The starting design is an antibody Fv set against helices and loops of an HTH HARE-type domain-containing protein, with the heavy chain making most of the contact.

Target: MSKYDQAAIEAVELIYQGATNSPVEAWDIATSELFGKGSWGQKKGCPKNAFLGLCEEGCIEGIPKGLYNTRRKSKNKDYAIKAVKLIKVQPNLLENIKELWNKVTNNSGISHNHQMDVVKALSKKNYIQG

Starting design: VH: QVQLQESGPGLVKPSETLSLTCTVSGFTDILKFVHWVRQAPGKGLEWLGVIASTGYANYNTPFTSRLTISVDTSKNQFSLKLSSVTAADTAVYYCARAKRFAFAHWGQGTLVTVSS VL: EIVLTQSPDFQSVTPKEKVTITCRASQSVGTNLHWYQQKPDQSPKLLIKHASESASGIPSRFSGSGSGTDFTLTINSLEAEDAATYYCQQSQSTQTTFGQGTKLEIK

Modelled complex:
Amino acid sequence: MSKYDQAAIEAVELIYQGATNSPVEAWDIATSELFGKGSWGQKKGCPKNAFLGLCEEGCIEGIPKGLYNTRRKSKNKDYAIKAVKLIKVQPNLLENIKELWNKVTNNSGISHNHQMDVVKALSKKNYIQG
Amino acid sequence: QVQLQESGPGLVKPSETLSLTCTVSGFTDILKFVHWVRQAPGKGLEWLGVIASTGYANYNTPFTSRLTISVDTSKNQFSLKLSSVTAADTAVYYCARAKRFAFAHWGQGTLVTVSS
Amino acid sequence: EIVLTQSPDFQSVTPKEKVTITCRASQSVGTNLHWYQQKPDQSPKLLIKHASESASGIPSRFSGSGSGTDFTLTINSLEAEDAATYYCQQSQSTQTTFGQGTKLEIK
Repeated sequence: MSKYDQAAIEAVELIYQGATNSPVEAWDIATSELFGKGSWGQKKGCPKNAFLGLCEEGCIEGIPKGLYNTRRKSKNKDYAIKAVKLIKVQPNLLENIKELWNKVTNNSGISHNHQMDVVKALSKKNYIQG
Repeated sequence: QVQLQESGPGLVKPSETLSLTCTVSGFTDILKFVHWVRQAPGKGLEWLGVIASTGYANYNTPFTSRLTISVDTSKNQFSLKLSSVTAADTAVYYCARAKRFAFAHWGQGTLVTVSS
Repeated sequence: EIVLTQSPDFQSVTPKEKVTITCRASQSVGTNLHWYQQKPDQSPKLLIKHASESASGIPSRFSGSGSGTDFTLTINSLEAEDAATYYCQQSQSTQTTFGQGTKLEIK
């Protein structure tokens, strides 16, 4: 499990247990623990925007749809949402992140940067709304 | 297999600080969460707050000025301190673990009496 | 704050009867409502989670229903050991709250 897999799970669990109701705050707390506050790993936008995008669209059980991300435009949100839709139709894609990423980006050659780690972790935990 | 047990003094004088410890075992979660709930004699249940094993805590709003919840992860111990107590703080104090929003595991509870 | 109001406050019941306890929320809690049983001098025990899911080890005579603001706990054939106080709890808010309780006694 990568640190971004773990960050996604911990962020959702902070919300589930009532420690915070803010997905932005939950991600910040989880990544501060895993990477150190202010670190490059915490600041990485690709996995953060994937996580917050799933939250904004109501894809995560128990987290209301809403406007949580201060950066309103992100392709990483669109990638995460498309990945969730693809996994619903083809669950075996969870076992092949490279193929999932290629389908999400239409084989564009864009480098994967942990966006699918977030989707995989939450899907395997059954935190994604069905 | 999850176990929680409260400990601390059963009697506290008014205006002093109530201090309790919850010792936990059997948590398999990535994060450990411990909630505190109290029950005054003959009354209902009142949620006080929650803490994650990271040290992040959230309190029931009326208690934010008097309540501190803390954790020592090396000892699997979660502590509650409630300052400036009065007779109204006399209660059985529970620690509990929530699993997906529901409190599935409770400690035995410890009675704390606030009296001169 | 989400207020949970239980009904009745108290009920004297006969074994083998069907018993119904209600919980009404001051605003919608979806299905984030849970039921507990508490016997004298004991810790609360989770009975029903998420409105209708039995907790582990709970007898099948206990069931829950409802969503939004109106919820019901049902005991289909009351047994003597079911004499206890019952609480509902909402977790829709991070400021979780409990109902005031319903006490069941055996006639």

Residues are numbered sequentially along each chain, not by an antibody scheme. Heavy-chain I30, L31 and F33 lie along the target helix bearing E10, L14 and Q17. Heavy-chain Y56 and N58 and light-chain T94 meet the target loop that follows, while heavy-chain R100 and F101 reach target E61 and Y16. All structures here are computed, and each outcome comes from comparing predicted interfaces rather than from measurement. Each variant is built on, and compared with, the best design so far, called the parent.

What does heavy-chain A98H do in CDR-H3? The variant ranks far lower. The alanine's backbone hydrogen-bonds to target Q17, whereas histidine yields no reliable model of the complex. With the main chain so near the target, there may be no room for a ring.

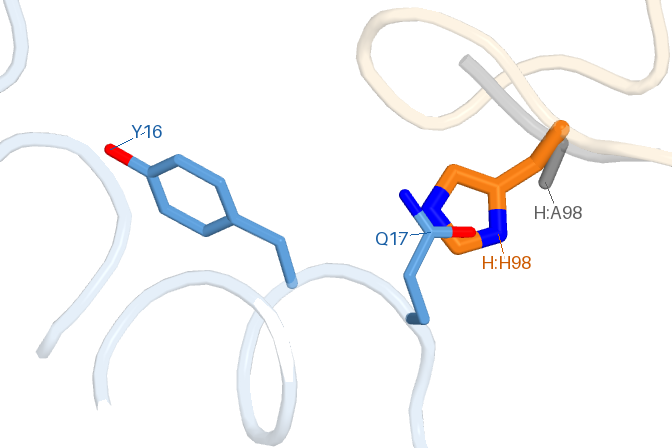
Heavy-chain A98H is laid onto the parent's pose near target Y16 and Q17, with the old side chain gray, the new one orange and target residues blue. The close-ups each come from a single predicted structure, whose polar contacts are dashed; some don't hold up in repeat predictions, and the text doesn't count them.

How does heavy-chain H35W fare together with light-chain T94R? The pair is predicted to be strongly deleterious. In the parent, the CDR-H1 histidine grazes target Q17, and the CDR-L3 threonine rests on target G18 and N21. Both replacements are larger and could crowd this stretch, but the variant's placement is uncertain and neither can be blamed alone.

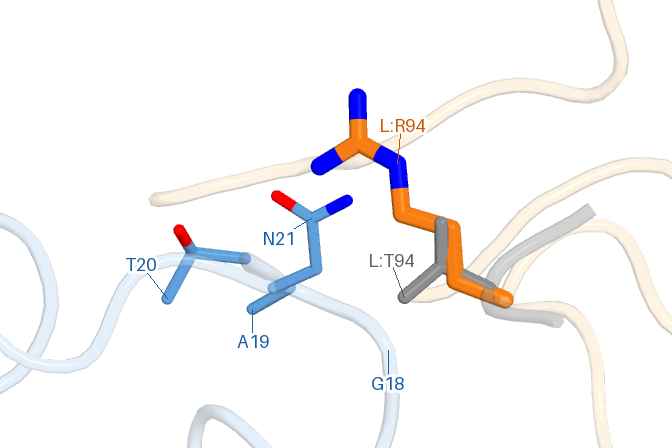
Light-chain T94R is shown with target G18 through N21.

What follows from combining heavy-chain Y56W and R100Y? This variant ranks far below the parent, with no dependable binding geometry. Heavy-chain Y56, in CDR-H2, normally hydrogen-bonds to target E25 and the A19 backbone, while heavy-chain R100 forms a salt bridge with target E61. Losing the hydroxyl, the charge or both could be responsible.

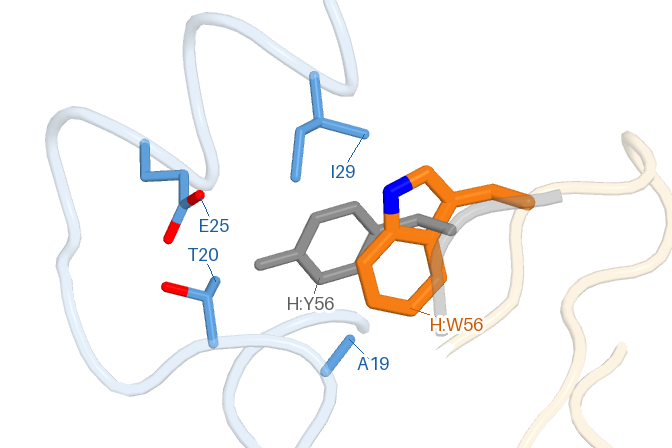
Heavy-chain Y56W appears beside target A19, E25 and I29.

What is the effect of heavy-chain V50Y in CDR-H2? Binding is predicted to be much weaker. The valine only brushes target Q17, G18 and A19, yet light contact need not mean spare room. Tyrosine may overfill the space, though the modelled complex is too uncertain to show this.

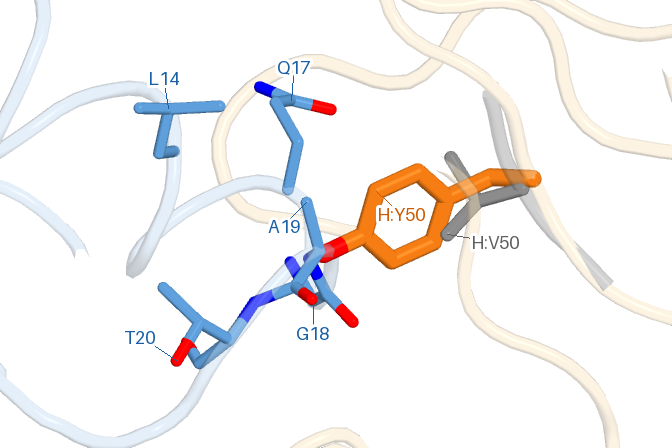
Heavy-chain V50Y is overlaid on the parent's pose near target Q17, G18 and A19.

Where does heavy-chain A98S rank? It falls far below the parent and cannot be placed reliably on the target. Serine could in principle keep the backbone hydrogen bond to target Q17. Since histidine also fares badly, the position seems to need a side chain that is both small and nonpolar.

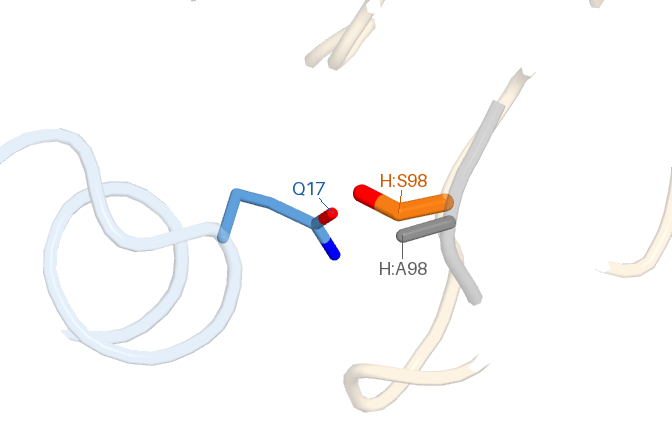
Heavy-chain A98S is superimposed on the parent's pose beside target Q17.

What happens with heavy-chain Y56G? The substitution is predicted to be highly deleterious, and no trustworthy pose emerges. Glycine removes the ring that lies against target A19 and I29, along with the hydroxyl that reaches target E25. It may also loosen the CDR-H2 loop.

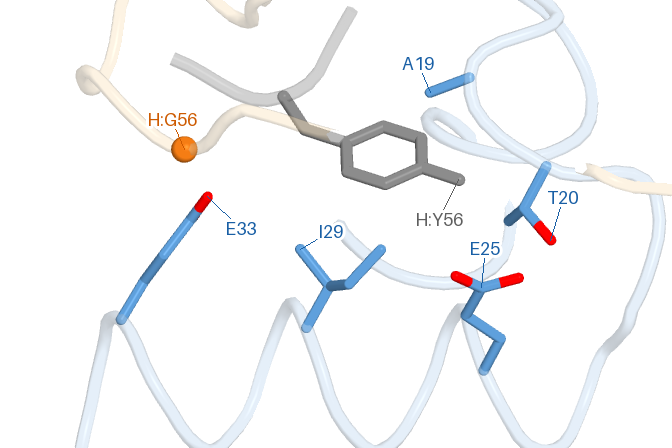
Heavy-chain Y56G is drawn with target A19, E25 and I29.

How does heavy-chain T54N, also in CDR-H2, compare? It ranks far higher and becomes the parent. Both threonine and asparagine lie against target E33, so the contacts do not explain the gain. The longer amide may suit that acidic neighbour, or asparagine may fit the loop's turn better than a beta-branched residue.

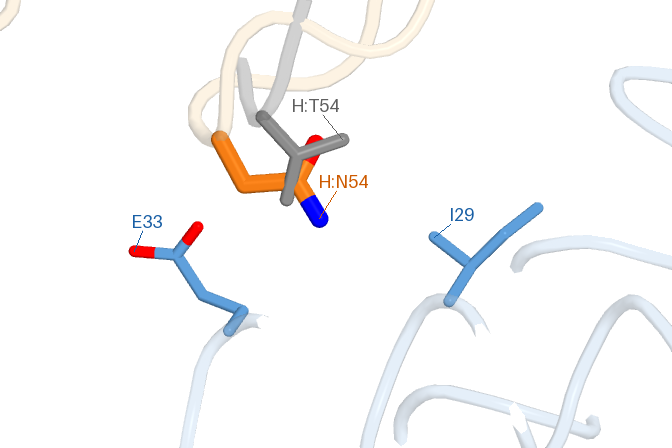
Heavy-chain T54N is shown near target I29 and E33.

What comes of pairing heavy-chain I30H with R100Y? The variant is predicted to bind much more weakly. In CDR-H1, histidine gives up isoleucine's contact with target M1 but hydrogen-bonds to target E10 and, through its backbone, E13. The tyrosine keeps contact with target Y16 but loses arginine's salt bridge to target E61.

Other hydrogen bonds form, but those from heavy-chain Y56 and N58 to target E25 and G18 disappear, and heavy-chain D29 approaches the like-charged target E13. The losses apparently outweigh the gains, though the substitutions cannot be judged separately.

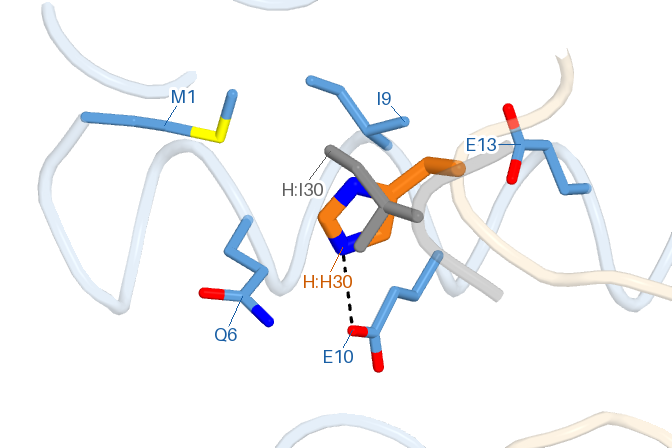
Heavy-chain I30H appears with target M1, Q6, E10 and E13.

What does light-chain T94H do? It ranks lower. Threonine touches target G18, T20 and N21 in this parent, while histidine loses the last of these. A compact side chain probably follows this target loop more closely than a flat ring does.

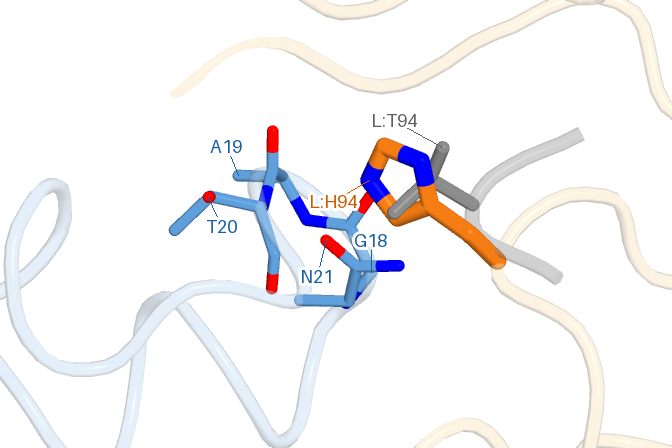
Light-chain T94H is drawn beside target G18, T20 and N21.

How do heavy-chain I30R and light-chain Q92Y perform together? They are predicted to be beneficial, and both are carried forward. Isoleucine lies against target M1, Q6 and E10; arginine keeps the Q6 contact and forms salt bridges with target E10 and E33. Heavy-chain D29 also pairs with target K125, although it nears target E13. Light-chain position 92 has no consistent target contact before or after. Charge complementarity is a plausible explanation, but the variant isolates neither substitution.

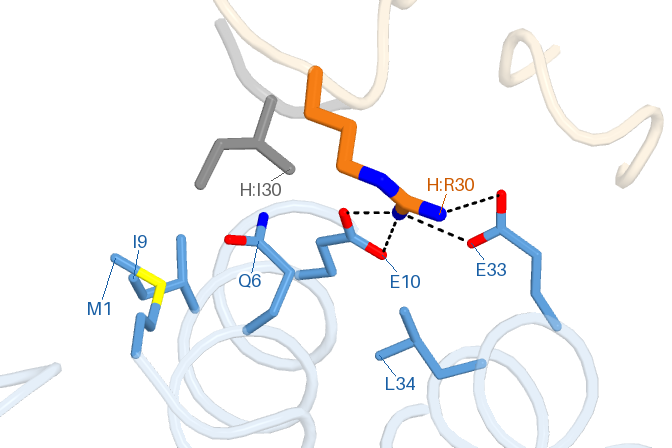
Heavy-chain I30R is shown among target Q6, E10 and E33.

What is the result of light-chain E53Q in CDR-L2? It is predicted to be neutral and is not kept. Neither side chain steadily engages the target, so this charge may matter little. A new contact between heavy-chain R100 and target Y127 brings no evident advantage.

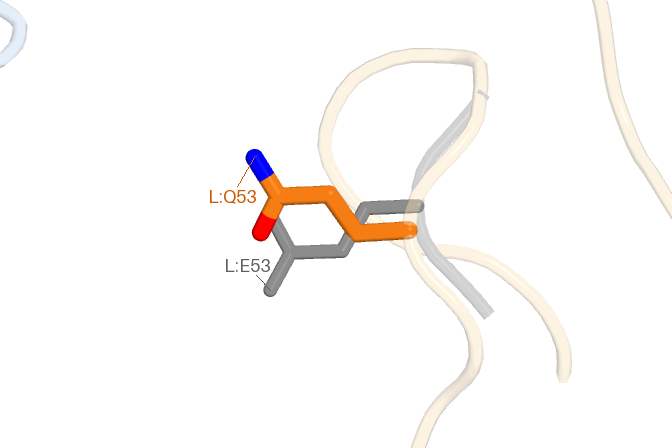
Light-chain E53Q is shown with no target residue near enough to draw.

How does heavy-chain R30L compare with the parent? It ranks about level, so arginine stays. Leucine still touches target Q6, but the salt bridges to target E10 and E33 are gone. Heavy-chain D29 loses both its pairing with target K125 and its unfavorable approach to target E13. The arginine's bridges therefore look dispensable, perhaps because exposed charges give up favorable interactions with water in order to pair.

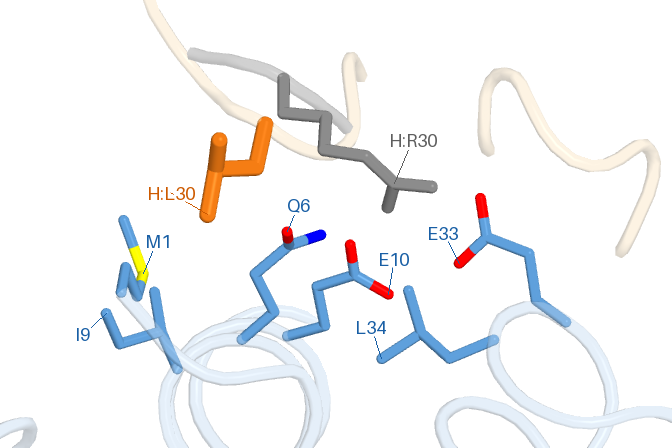
Heavy-chain R30L appears near target Q6, E10 and E33.

What does heavy-chain R100Y do alone? Predicted binding is essentially unchanged, and the parent stands. Here arginine lies against target Y16 and E61 without a salt bridge. Tyrosine preserves those contacts and adds a hydrogen bond to the backbone of target G62, apparently an even trade. The earlier pairs had different parents, so this does not settle why they ranked lower.

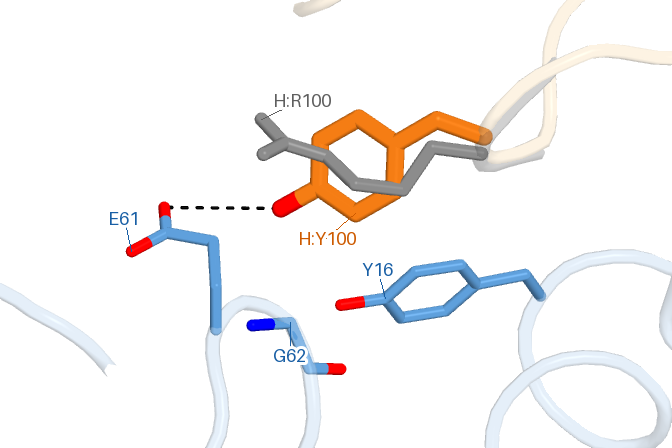
Heavy-chain R100Y is drawn with target Y16, E61 and G62.

Where does heavy-chain L31F, in CDR-H1, rank? It comes in below the parent. Both side chains meet target E10 and L14, but with phenylalanine, neighbouring heavy-chain R30 loses contact with target Q6. The bulkier ring may nudge the loop out of its fit along the helix.

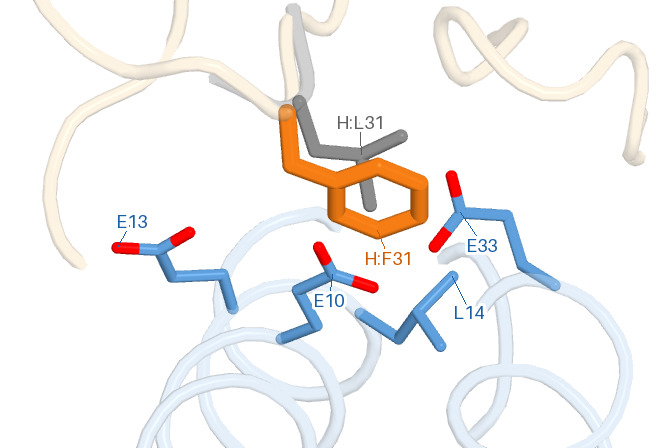
Heavy-chain L31F is shown beside target E10, E13 and L14.

What follows from heavy-chain K99E in CDR-H3? The variant is predicted to bind more tightly and becomes the parent. Lysine has no lasting target contact and glutamate only skims target Q17, but heavy-chain H35 gains a hydrogen bond to that residue's backbone. The benefit may be indirect, with the charge reversal altering how the loops settle.

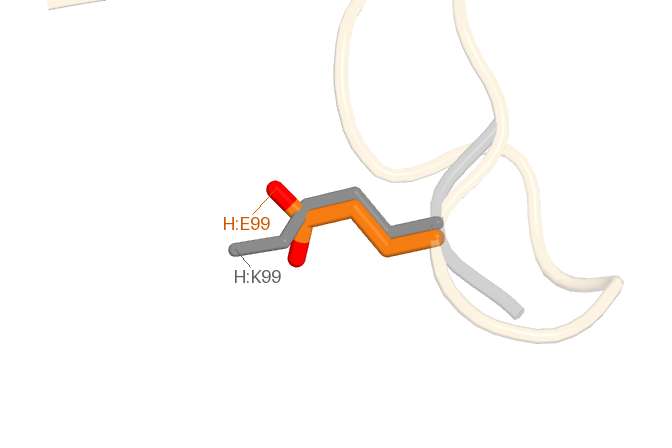
Heavy-chain K99E appears with no target residue close enough to include.

How does heavy-chain Y56S fare? It ranks lower. Serine scarcely reaches target I29 and loses tyrosine's contact with target A19 and hydrogen bond to target E25. Heavy-chain N54 gains a hydrogen bond to target E33, but heavy-chain R30 and V50 lose packing against target Q6 and A19. As with glycine, a short residue seems unable to span this surface.

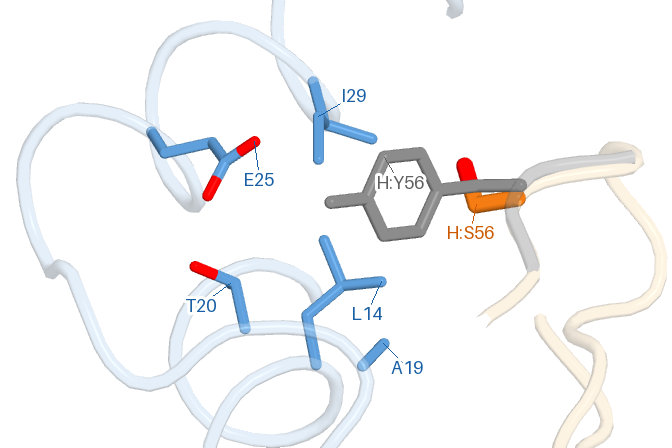
Heavy-chain Y56S is drawn near target A19, E25 and I29.

What is the effect of heavy-chain R100E? It is predicted to be strongly deleterious. Both side chains rest against target Y16, so direct contacts offer no explanation. Repulsion from nearby target E61 is a reasonable inference, consistent with uncharged tyrosine being tolerated on its own.

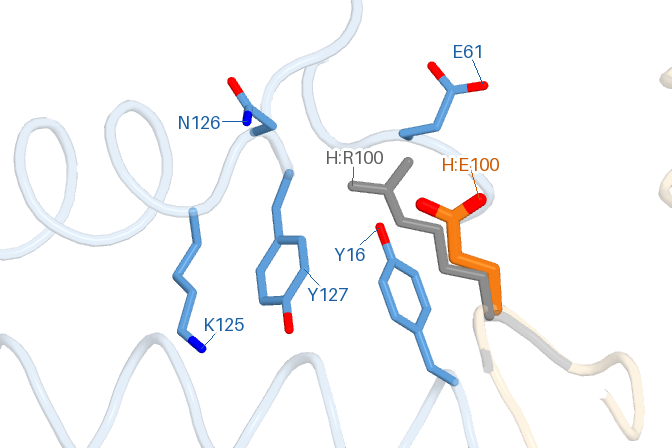
Heavy-chain R100E is shown with target Y16, E61 and Y127.

The best design overall carries heavy-chain I30R, T54N and K99E with light-chain Q92Y. It ranks far higher than the start, and its interface is predicted with confidence.

Final design: VH: QVQLQESGPGLVKPSETLSLTCTVSGFTDRLKFVHWVRQAPGKGLEWLGVIASNGYANYNTPFTSRLTISVDTSKNQFSLKLSSVTAADTAVYYCARAERFAFAHWGQGTLVTVSS VL: EIVLTQSPDFQSVTPKEKVTITCRASQSVGTNLHWYQQKPDQSPKLLIKHASESASGIPSRFSGSGSGTDFTLTINSLEAEDAATYYCQQSYSTQTTFGQGTKLEIK

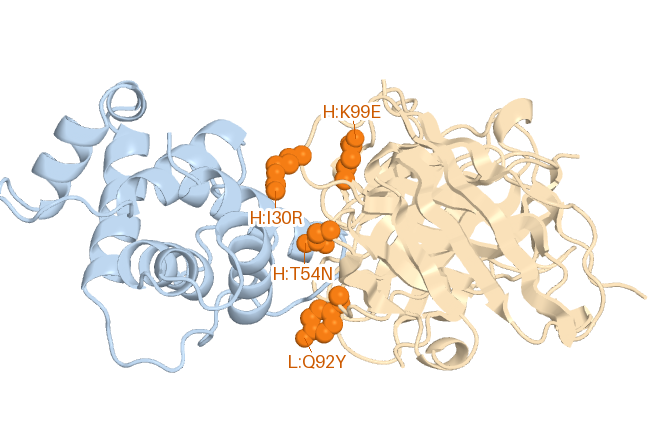
The final complex shows the target in pale blue and the binder in pale orange, with side chains that differ from the start as orange spheres.

The predictions favor a close fit around target Y16 through N21, supplied by heavy-chain F33, H35, V50, Y56, N58, A98 and F101 and light-chain T94. Among the heavy-chain residues compared, they prefer alanine at 98, valine at 50, leucine at 31 and, for its reach and hydroxyl, tyrosine at 56. Asparagine at heavy-chain 54 and glutamate at 99 each help for less visible reasons, and light-chain 94 does best with compact threonine. Heavy-chain 30 accepts arginine or leucine, and heavy-chain 100 accepts arginine or tyrosine. The predictions argue against adding bulk around target Q17 through N21, shortening heavy-chain 56, or placing a negative charge at heavy-chain 100.